Q: The target is an acyl-CoA thioesterase from Phycisphaerales.

Target sequence: MNPTDFTERLVVRLPHTDAAGVVFYPKVFEIEQELFERWLELGGFSLRDMLDRKLAPTPIVRCEADYRLPVRAGDKLVAQLAGVEIGRSGYTLAWTFSLGAEAAISVRVKRVAIDPRAGESVDLPEAFRQWLLETQSRTGGLS

Starting minibinder: GEERFEDFLEEFYQFQGELFALFGSDKKYDAAEKEMLRLYAQIYMLILEANSKDISEEEREKVYDKIYERFDKLKKIFNEAKAAKASS

Backbone model:
């Protein structure tokens, strides 16, 4: 993943597609999870930090995808983080997946910091909020 | 083993969509919603643990068992909550 503009090239794999050979709706969020993990690492965070309680777990609480063009196994996509929405306890990453010059899929994933013992949202840790703000400044805000 | 865990993951990802449609996000939750969110967050943490580089195969199988137990409970509470909303 390019650390300046949060861009990654990827090739669509056959297990990501339905019977018509088009990217299956649940599978696009698996691709987003991989991009999310790489984005965390660019900020100096990791899923290990959540295991070690250094970072509150932020499970996915809402997923939206808009399919504009069919995407098939073997297609070369360029994934780019298009924007970030930042709340008190939650944040949304918006990704654009492009085929050549055209946006083929738009994905928005909201995550919320949760205390897994209480089942309640908690404030985003300050260091993580600063990474979100830096990301937002490089990509622009969601609108 | 791994085959059962892959089957779980497929079901779990489908379940996430239903769960989010039922109770939403970032709001004040009632007791049932808090319990579902607690179990969901615990399952999330256990999946991370199961996929960590530091885990032995024996430890991973124990983590899988913890996941399955919690997912069964989560599904039960979810189905009860869904049925209650459908009848009101």
């Amino acid at each position: 993943m390019n650390p300046t503009d949060f861009t990654e090239r990827l090739v669509v794999r056959l297990p990501h597609t339905d019977a018509a050979g088009v990217v299956f709706y649940p599978k696009v969020f698996e691709i987003e999870q991989e991009l999310f993990e790489r984005w965390l690492e660019l900020g100096g965070f990791s899923l290990r930090d959540m295991l070690d309680r250094k970072l509150a777990p932020t499970p996915i609480v809402r997923c939206e995808a808009d399919y504009r063009l069919p995407v098939r196994a073997g297609d070369k996509l360029v994934a780019q983080l298009a924007g970030v929405e930042i709340g008190r306890s939650g944040y949304t990453l918006a990704w654009t997946f492009s085929l050549g010059a055209e946006a083929a899929i738009s994905v928005r994933v909201k995550r919320v910091a949760i205390d897994p013992r209480a089942g309640e949202s908690v404030d985003l840790p300050e260091a993580f909020r600063q990474w979100l703000l830096e990301t937002q400044s490089r990509t622009g805000g969601l609108s | 083993g791994e085959e059962r865990f892959e089957d779980f993951l497929e079901e779990f990802y489908q379940f996430q969509g239903e769960l989010f449609a039922l109770f939403g996000s970032d709001k004040k939750y009632d007791a049932a919603e808090k319990e579902m969110l607690r179990l969901y967050a615990q399952i999330y943490m256990l999946i991370l643990e199961a996929n960590s580089k530091d885990i032995s195969e024996e430890e991973r199988e124990k983590v899988y068992d913890k996941i399955y137990e919690r997912f069964d409970k989560l599904k039960k509470i979810f189905n009860e909550a869904k049925a209650a909303k459908a009848s009101s």

A: All structures and binding effects here are computed predictions, untested by experiment.

Q: The first trial makes the binder substitutions p.Leu48Glu and p.Ser52Pro. Leu48, in helix 2, rests on target Leu47, while loop residue Ser52 grazes target Leu51. What happens?

A: The modelled interface deteriorates, so the starting design remains the baseline. No reliable binding arrangement emerges. A charge may suit these leucines poorly, though proline could also strain the loop.

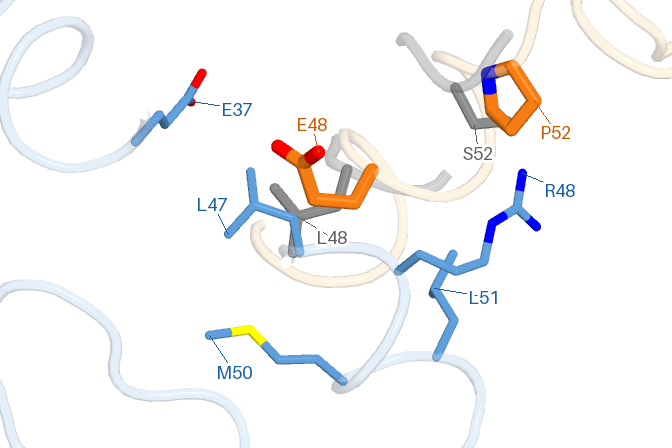
Substitutions p.Leu48Glu and p.Ser52Pro near target Leu47 and Leu51, with old side chains gray, new ones orange and target residues blue. Dashes in these pictures mark polar contacts in a single prediction; the discussion ignores those that don't recur across predictions.

Q: What about p.Leu48Ile with p.Gln16Ile, where helix 1's Gln16 has no lasting target contact?

A: Predicted affinity rises, and both enter the baseline. Ile48 reaches target Leu47 and Leu51, Ile16 meets target Ile60 and Val61, and binder Tyr13 gains target Phe29. Broader hydrophobic contact probably helps, but neither substitution can be credited alone.

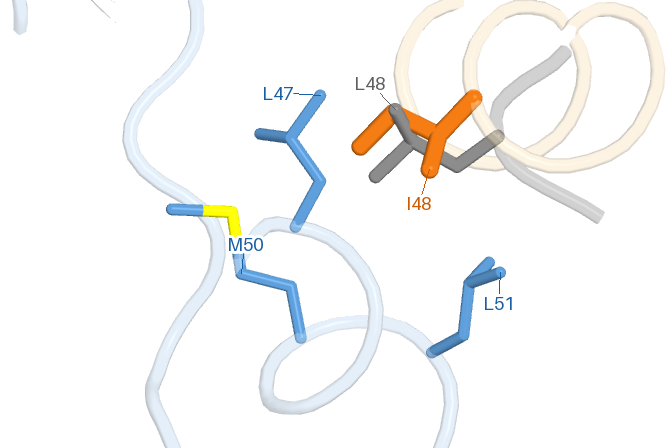
Substitution p.Leu48Ile beside target Leu47, Met50 and Leu51.

Q: Next come p.Tyr29Lys, p.Gln42Trp and p.Ser52Leu. Loop residue Tyr29 is clear of the target, helix 2's Gln42 brushes target Pro116, and Ser52 brushes target Arg48.

A: The trio is predicted to strengthen binding and is kept. Trp42 lies against target Arg53 and Pro116, hydrogen-bonding to the latter's backbone. Leu52 covers target Leu51, and Lys29 stays free. This added burial may outweigh the loosened contacts of binder Tyr13 and Ile16.

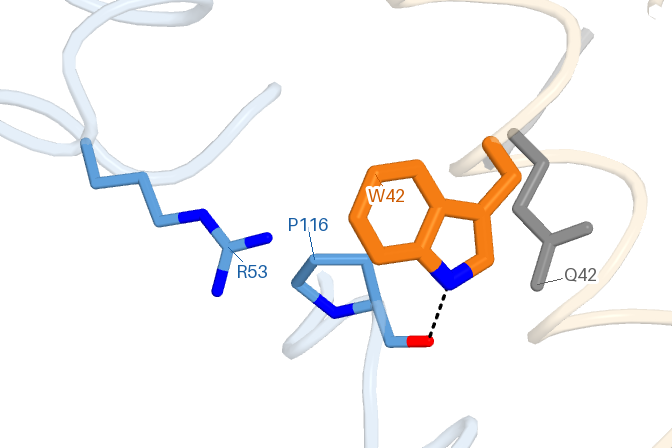
Substitution p.Gln42Trp with target Arg53 and Pro116.

Q: How does p.Trp42Asn fare, replacing the ring on target Arg53 and Pro116, alongside p.Glu10Asp and p.Tyr68Phe at noncontacting positions in helices 1 and 3?

A: Predicted affinity is about level, and the baseline stands. Asn42 retains the backbone hydrogen bond, while Phe68 touches nothing on the target. Asp10 meets target Pro26 and pairs with target Lys27, but approaches negatively charged target Glu30. Gains and losses may cancel.

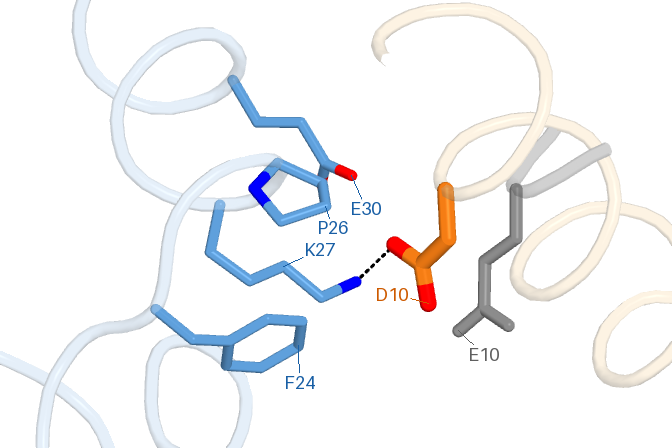
Substitution p.Glu10Asp near target Phe24, Pro26, Lys27 and Glu30.

Q: Consider p.Arg38Ser, p.Ala41His and p.Ile48Glu, all in helix 2. Arg38 leans on target Arg117, Ala41 on target Ile114 and Pro116, and Ile48 on target Leu47, Met50 and Leu51.

A: The variant is far inferior by the score and is dropped. Its placement is uncertain. Histidine may crowd alanine's small space and glutamate may disrupt hydrophobic packing, but the effects are inseparable.

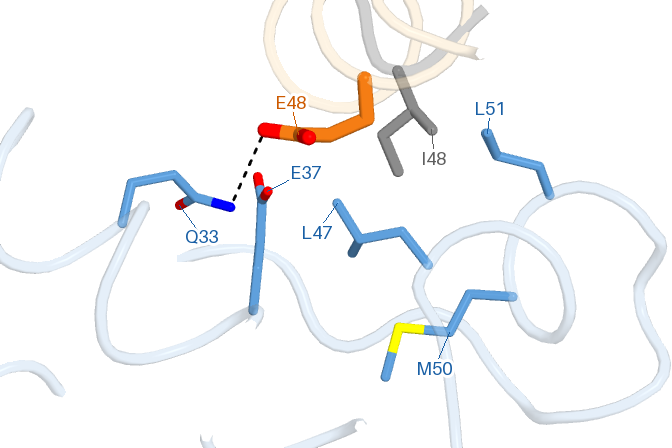
Substitution p.Ile48Glu near target Gln33, Leu47, Met50 and Leu51.

Q: And p.Glu6Gln with p.Lys73Glu, in helices 1 and 3, where neither original residue steadily touches the target?

A: The modelled interface is essentially unchanged, and neither is adopted. Both replacements also stay clear of the target, which probably explains the indifference.

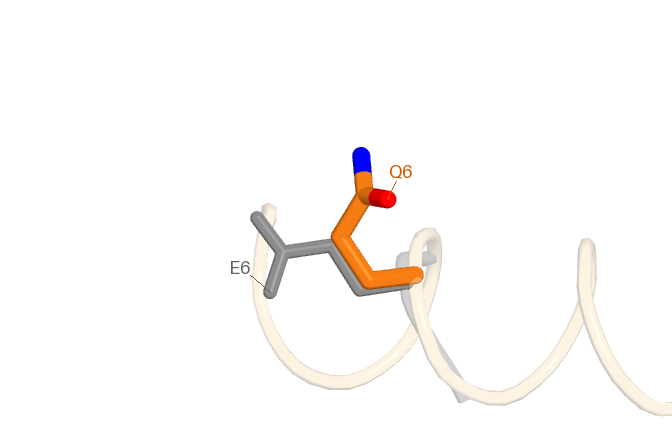
Substitution p.Glu6Gln, with no target residue close enough to draw.

Q: Another trial pairs p.Phe20Asn with p.Ile48Glu. Helix 1's Phe20 sits on target Val61, and Ile48 on the Leu47, Met50 and Leu51 patch.

A: Predicted affinity falls steeply, so both are discarded. Asn20 only skims target Val61 and Arg62, and Glu48 holds just Leu47. Binder Arg38 and Tyr44 also lose contacts, although binder Phe23 reaches target Val61. Making two hydrophobic contacts polar is the likely cost.

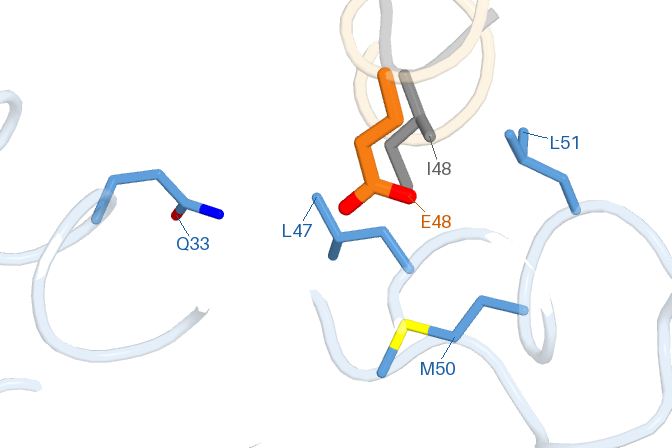
Substitution p.Ile48Glu beside target Gln33, Leu47, Met50 and Leu51.

Q: What of p.Ile16Met, p.Arg38Val and p.Tyr40Asp? Ile16 now grazes target Ile60, and Arg38 contacts target Arg117. Helix 2's Tyr40 covers target Pro59 and Ile60, hydrogen-bonding to the Ile60 backbone.

A: The modelled interface deteriorates badly, and the baseline holds. The binder has no dependable position. Aspartate probably cannot supply tyrosine's reach or ring surface, though the other substitutions may contribute.

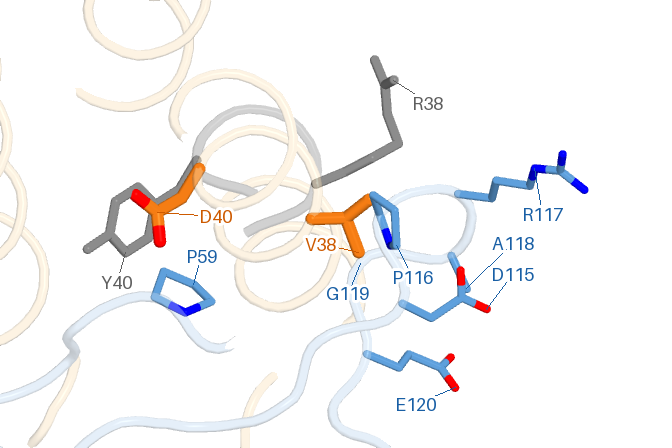
Substitutions p.Arg38Val and p.Tyr40Asp, overlaid on the earlier pose, near target Pro59 and Asp115 through Glu120.

Q: Suppose p.Trp42Asn, at target Arg53 and Pro116, comes with p.Lys28Pro, at a loop position without steady target contact?

A: This pair is superior by the score and joins the baseline. Asn42 keeps the hydrogen bond to target Pro116, and Pro28 lightly touches target Gly119 and Glu120. Binder Ser25 gains target Val61, and binder Asp26 forms a backbone hydrogen bond with target Ser121. Proline may steady the loop, since Asn42 brought no net gain with its earlier partners.

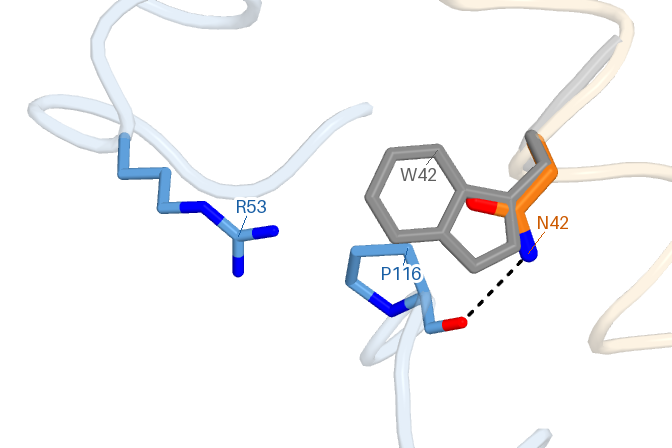
Substitution p.Trp42Asn with target Arg53 and Pro116.

Q: How about p.Arg38Tyr and p.Ile48Asp, replacing the contacts with target Arg117 and the patch around target Leu47?

A: They are predicted to weaken binding greatly and are left out. The model cannot place the binder convincingly. An acid at position 48 again seems unsuitable, although Tyr38 may share responsibility.

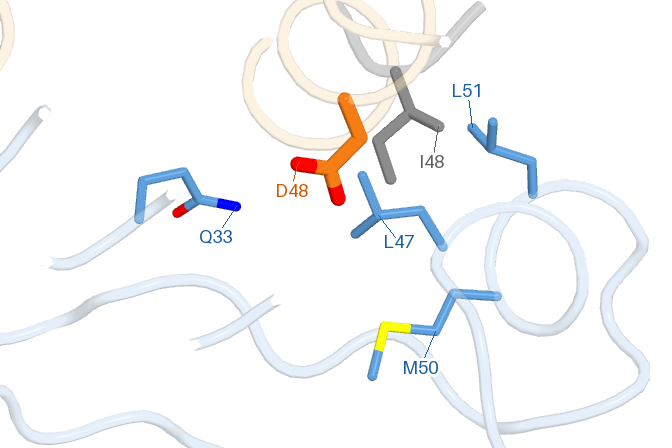
Substitution p.Ile48Asp near target Gln33, Leu47, Met50 and Leu51.

Q: Take p.Leu37Phe, p.Arg38Val and p.Ile48Val. Helix 2's Leu37 touches target Gly119, Arg38 touches target Arg117, and Ile48 spans its three-residue patch.

A: Predicted affinity falls sharply, leaving the baseline intact. Phe37 keeps target Gly119, but Val38 only skims target Pro116 through Gly119, and Val48 misses target Met50. Binder Asn42 also loses its hydrogen bond. The valines may simply be too short.

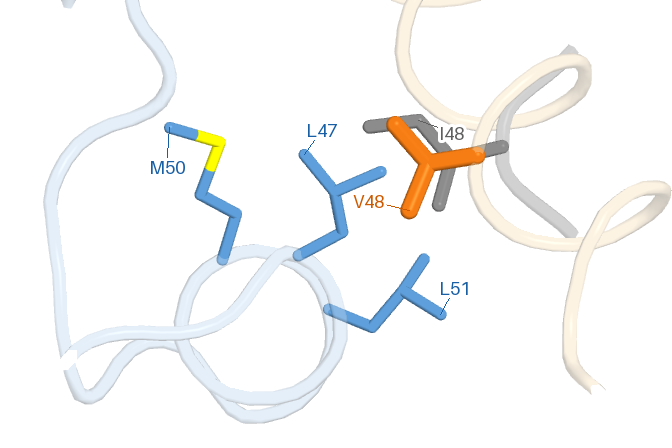
Substitution p.Ile48Val beside target Leu47, Met50 and Leu51.

Q: What follows from p.Met45Leu and p.Arg70Leu? Helix 2's Met45 nestles among target Leu51, Pro57 and Pro116, while helix 3's Arg70 makes no steady contact.

A: The modelled interface improves, and both are carried forward. Leu45 retains those three partners and adds target Met50, while Leu70 stays off the interface. Branched leucine plausibly fills this hydrophobic site better, though an indirect effect of Leu70 remains possible.

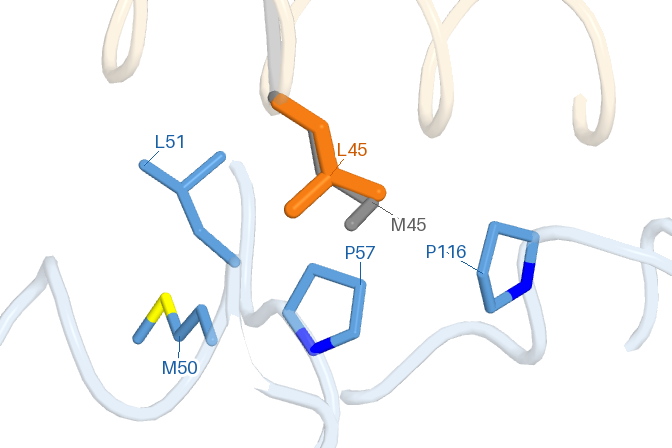
Substitution p.Met45Leu among target Met50, Leu51, Pro57 and Pro116.

Q: Now p.Glu6Leu accompanies p.Arg38Val. Glu6 currently lies near the like charge of target Glu30, and Arg38 rests on target Arg117 and Gly119.

A: The result is inferior by the score and is not kept. Leu6 has no steady contact, Val38 merely grazes the target loop, and binder Leu37 loses target Ile114. Losing arginine's long side chain seems to outweigh any relief of repulsion.

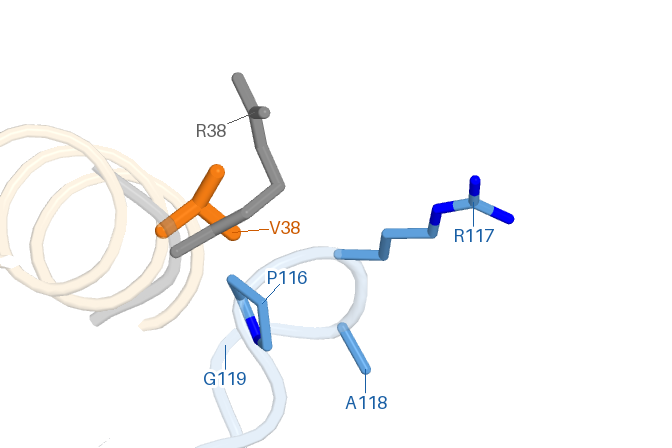
Substitution p.Arg38Val beside target Pro116 through Gly119.

Q: What about p.Asn42Trp with p.Glu49Ile? Asn42 hydrogen-bonds to the backbone of target Pro116, and helix 2's Glu49 touches target Leu51.

A: Predicted affinity falls a long way, so the baseline stays. Trp42 keeps the bond and lies against Pro116, Ile49 still touches Leu51, and binder Leu37 loses target Ile114. These contacts hardly explain so large a drop, especially as an earlier baseline carried Trp42.

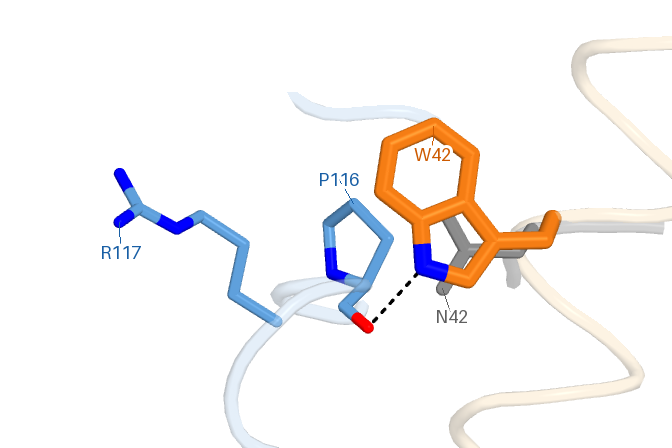
Substitution p.Asn42Trp near target Pro116 and Arg117.

Q: The next trial combines p.Glu10Trp, p.Phe20Tyr and p.Leu45Met. Glu10 is free, Phe20 contacts target Val61, and Leu45 contacts target Met50, Leu51, Pro57 and Pro116.

A: The modelled interface deteriorates markedly, and none is retained. Trp10 gains target Phe24 and Pro26, Tyr20 keeps Val61, and Met45 loses Met50. Methionine served earlier baselines, so that loss may be only part of the explanation.

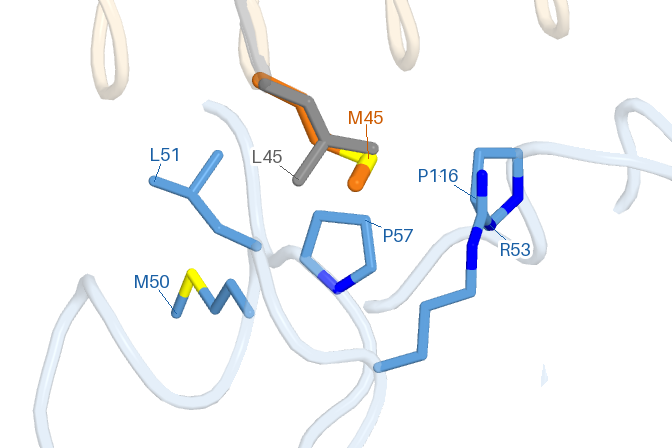
Substitution p.Leu45Met among target Met50, Leu51, Arg53, Pro57 and Pro116.

Q: And p.Asp26Met with p.Leu45Tyr? Loop residue Asp26 has its backbone hydrogen bond to target Ser121, and Leu45 has the same four partners.

A: Binding is predicted to weaken substantially, and the pair is set aside. The binder shifts, bringing Met26 onto target Val61. Of leucine's partners, Tyr45 keeps only Leu51, also hydrogen-bonding to its backbone. The ring may be too bulky here.

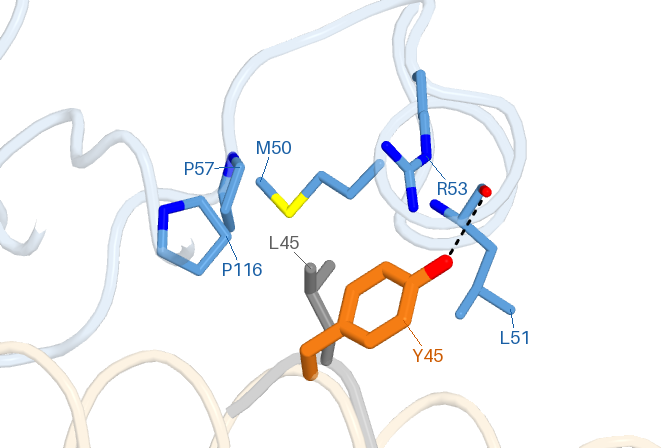
Substitution p.Leu45Tyr near target Met50, Leu51, Arg53, Pro57 and Pro116.

Q: How do p.Ile16Ala and p.Leu45Glu compare, with Ile16 brushing target Ile60 and Leu45 in its hydrophobic site?

A: They are much inferior by the score, and the baseline remains. Ala16 grazes target Ile60 and Val61, while Glu45 retains only the two target prolines. Binder Asp26 and Asn42 lose their hydrogen bonds. Placing a charge among nonpolar side chains probably costs more than a new salt bridge from binder Asp54 to target Arg48 repays.

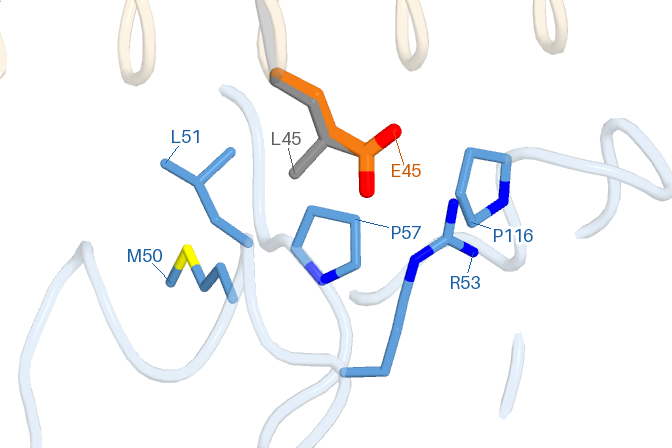
Substitution p.Leu45Glu near target Met50, Leu51, Arg53, Pro57 and Pro116.

Q: What happens with p.Tyr40Phe and p.Leu45Lys? Tyr40 covers target Pro59 and Ile60 and bonds to the Ile60 backbone, while Leu45 fills its four-residue site.

A: Predicted affinity falls heavily, and neither is adopted. No trustworthy complex emerges. Phenylalanine lacks the hydroxyl that presumably makes the bond, and lysine brings charge to a hydrophobic site, so either could be responsible.

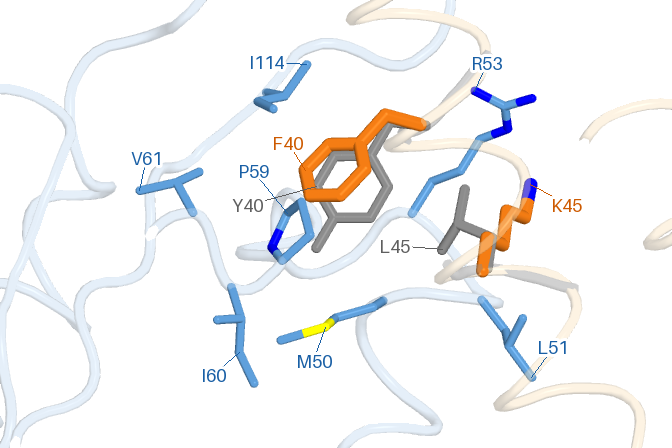
Substitutions p.Leu45Lys and p.Tyr40Phe, overlaid on the earlier pose, near target Met50, Leu51, Pro59 and Ile60.

Q: Which design is best overall?

A: It is the baseline formed by adding p.Met45Leu and p.Arg70Leu, which also carries Ile16, Pro28, Lys29, Asn42, Ile48 and Leu52. It is far superior to the start by the score, with a confidently predicted interface.

Final sequence: GEERFEDFLEEFYQFIGELFALFGSDKPKDAAEKEMLRLYANIYLLIIEANLKDISEEEREKVYDKIYELFDKLKKIFNEAKAAKASS

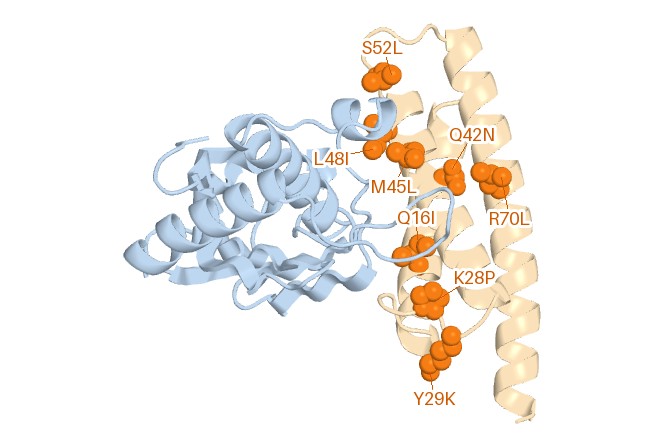
The whole final complex, with the target pale blue, the binder pale orange and side chains differing from the start as orange spheres.

Q: What does this target want from a binder?

A: The predictions favor an interface carried mainly by helix 2. Binder Leu45 and Ile48, medium-sized and hydrophobic, join Tyr44 and Leu52 over target Leu47, Met50, Leu51 and Pro57. Binder Tyr40 offers a ring and a hydrogen bond at target Pro59 and Ile60, while Phe20 covers target Val61.

Along target Ile114 through Ser121, they favor a hydrophobic Leu37, a long Arg38, a small Ala41 and a hydrogen-bonding Asn42. Binder Lys34 pairs with target Glu120, and the loop carrying Asp26 and Pro28 adds support.

They disfavor acids at binder position 48, charge or a bulky ring at 45, shortening 38, and losing tyrosine at 40 or phenylalanine at 20. Because every trial combines substitutions, each preference remains an inference.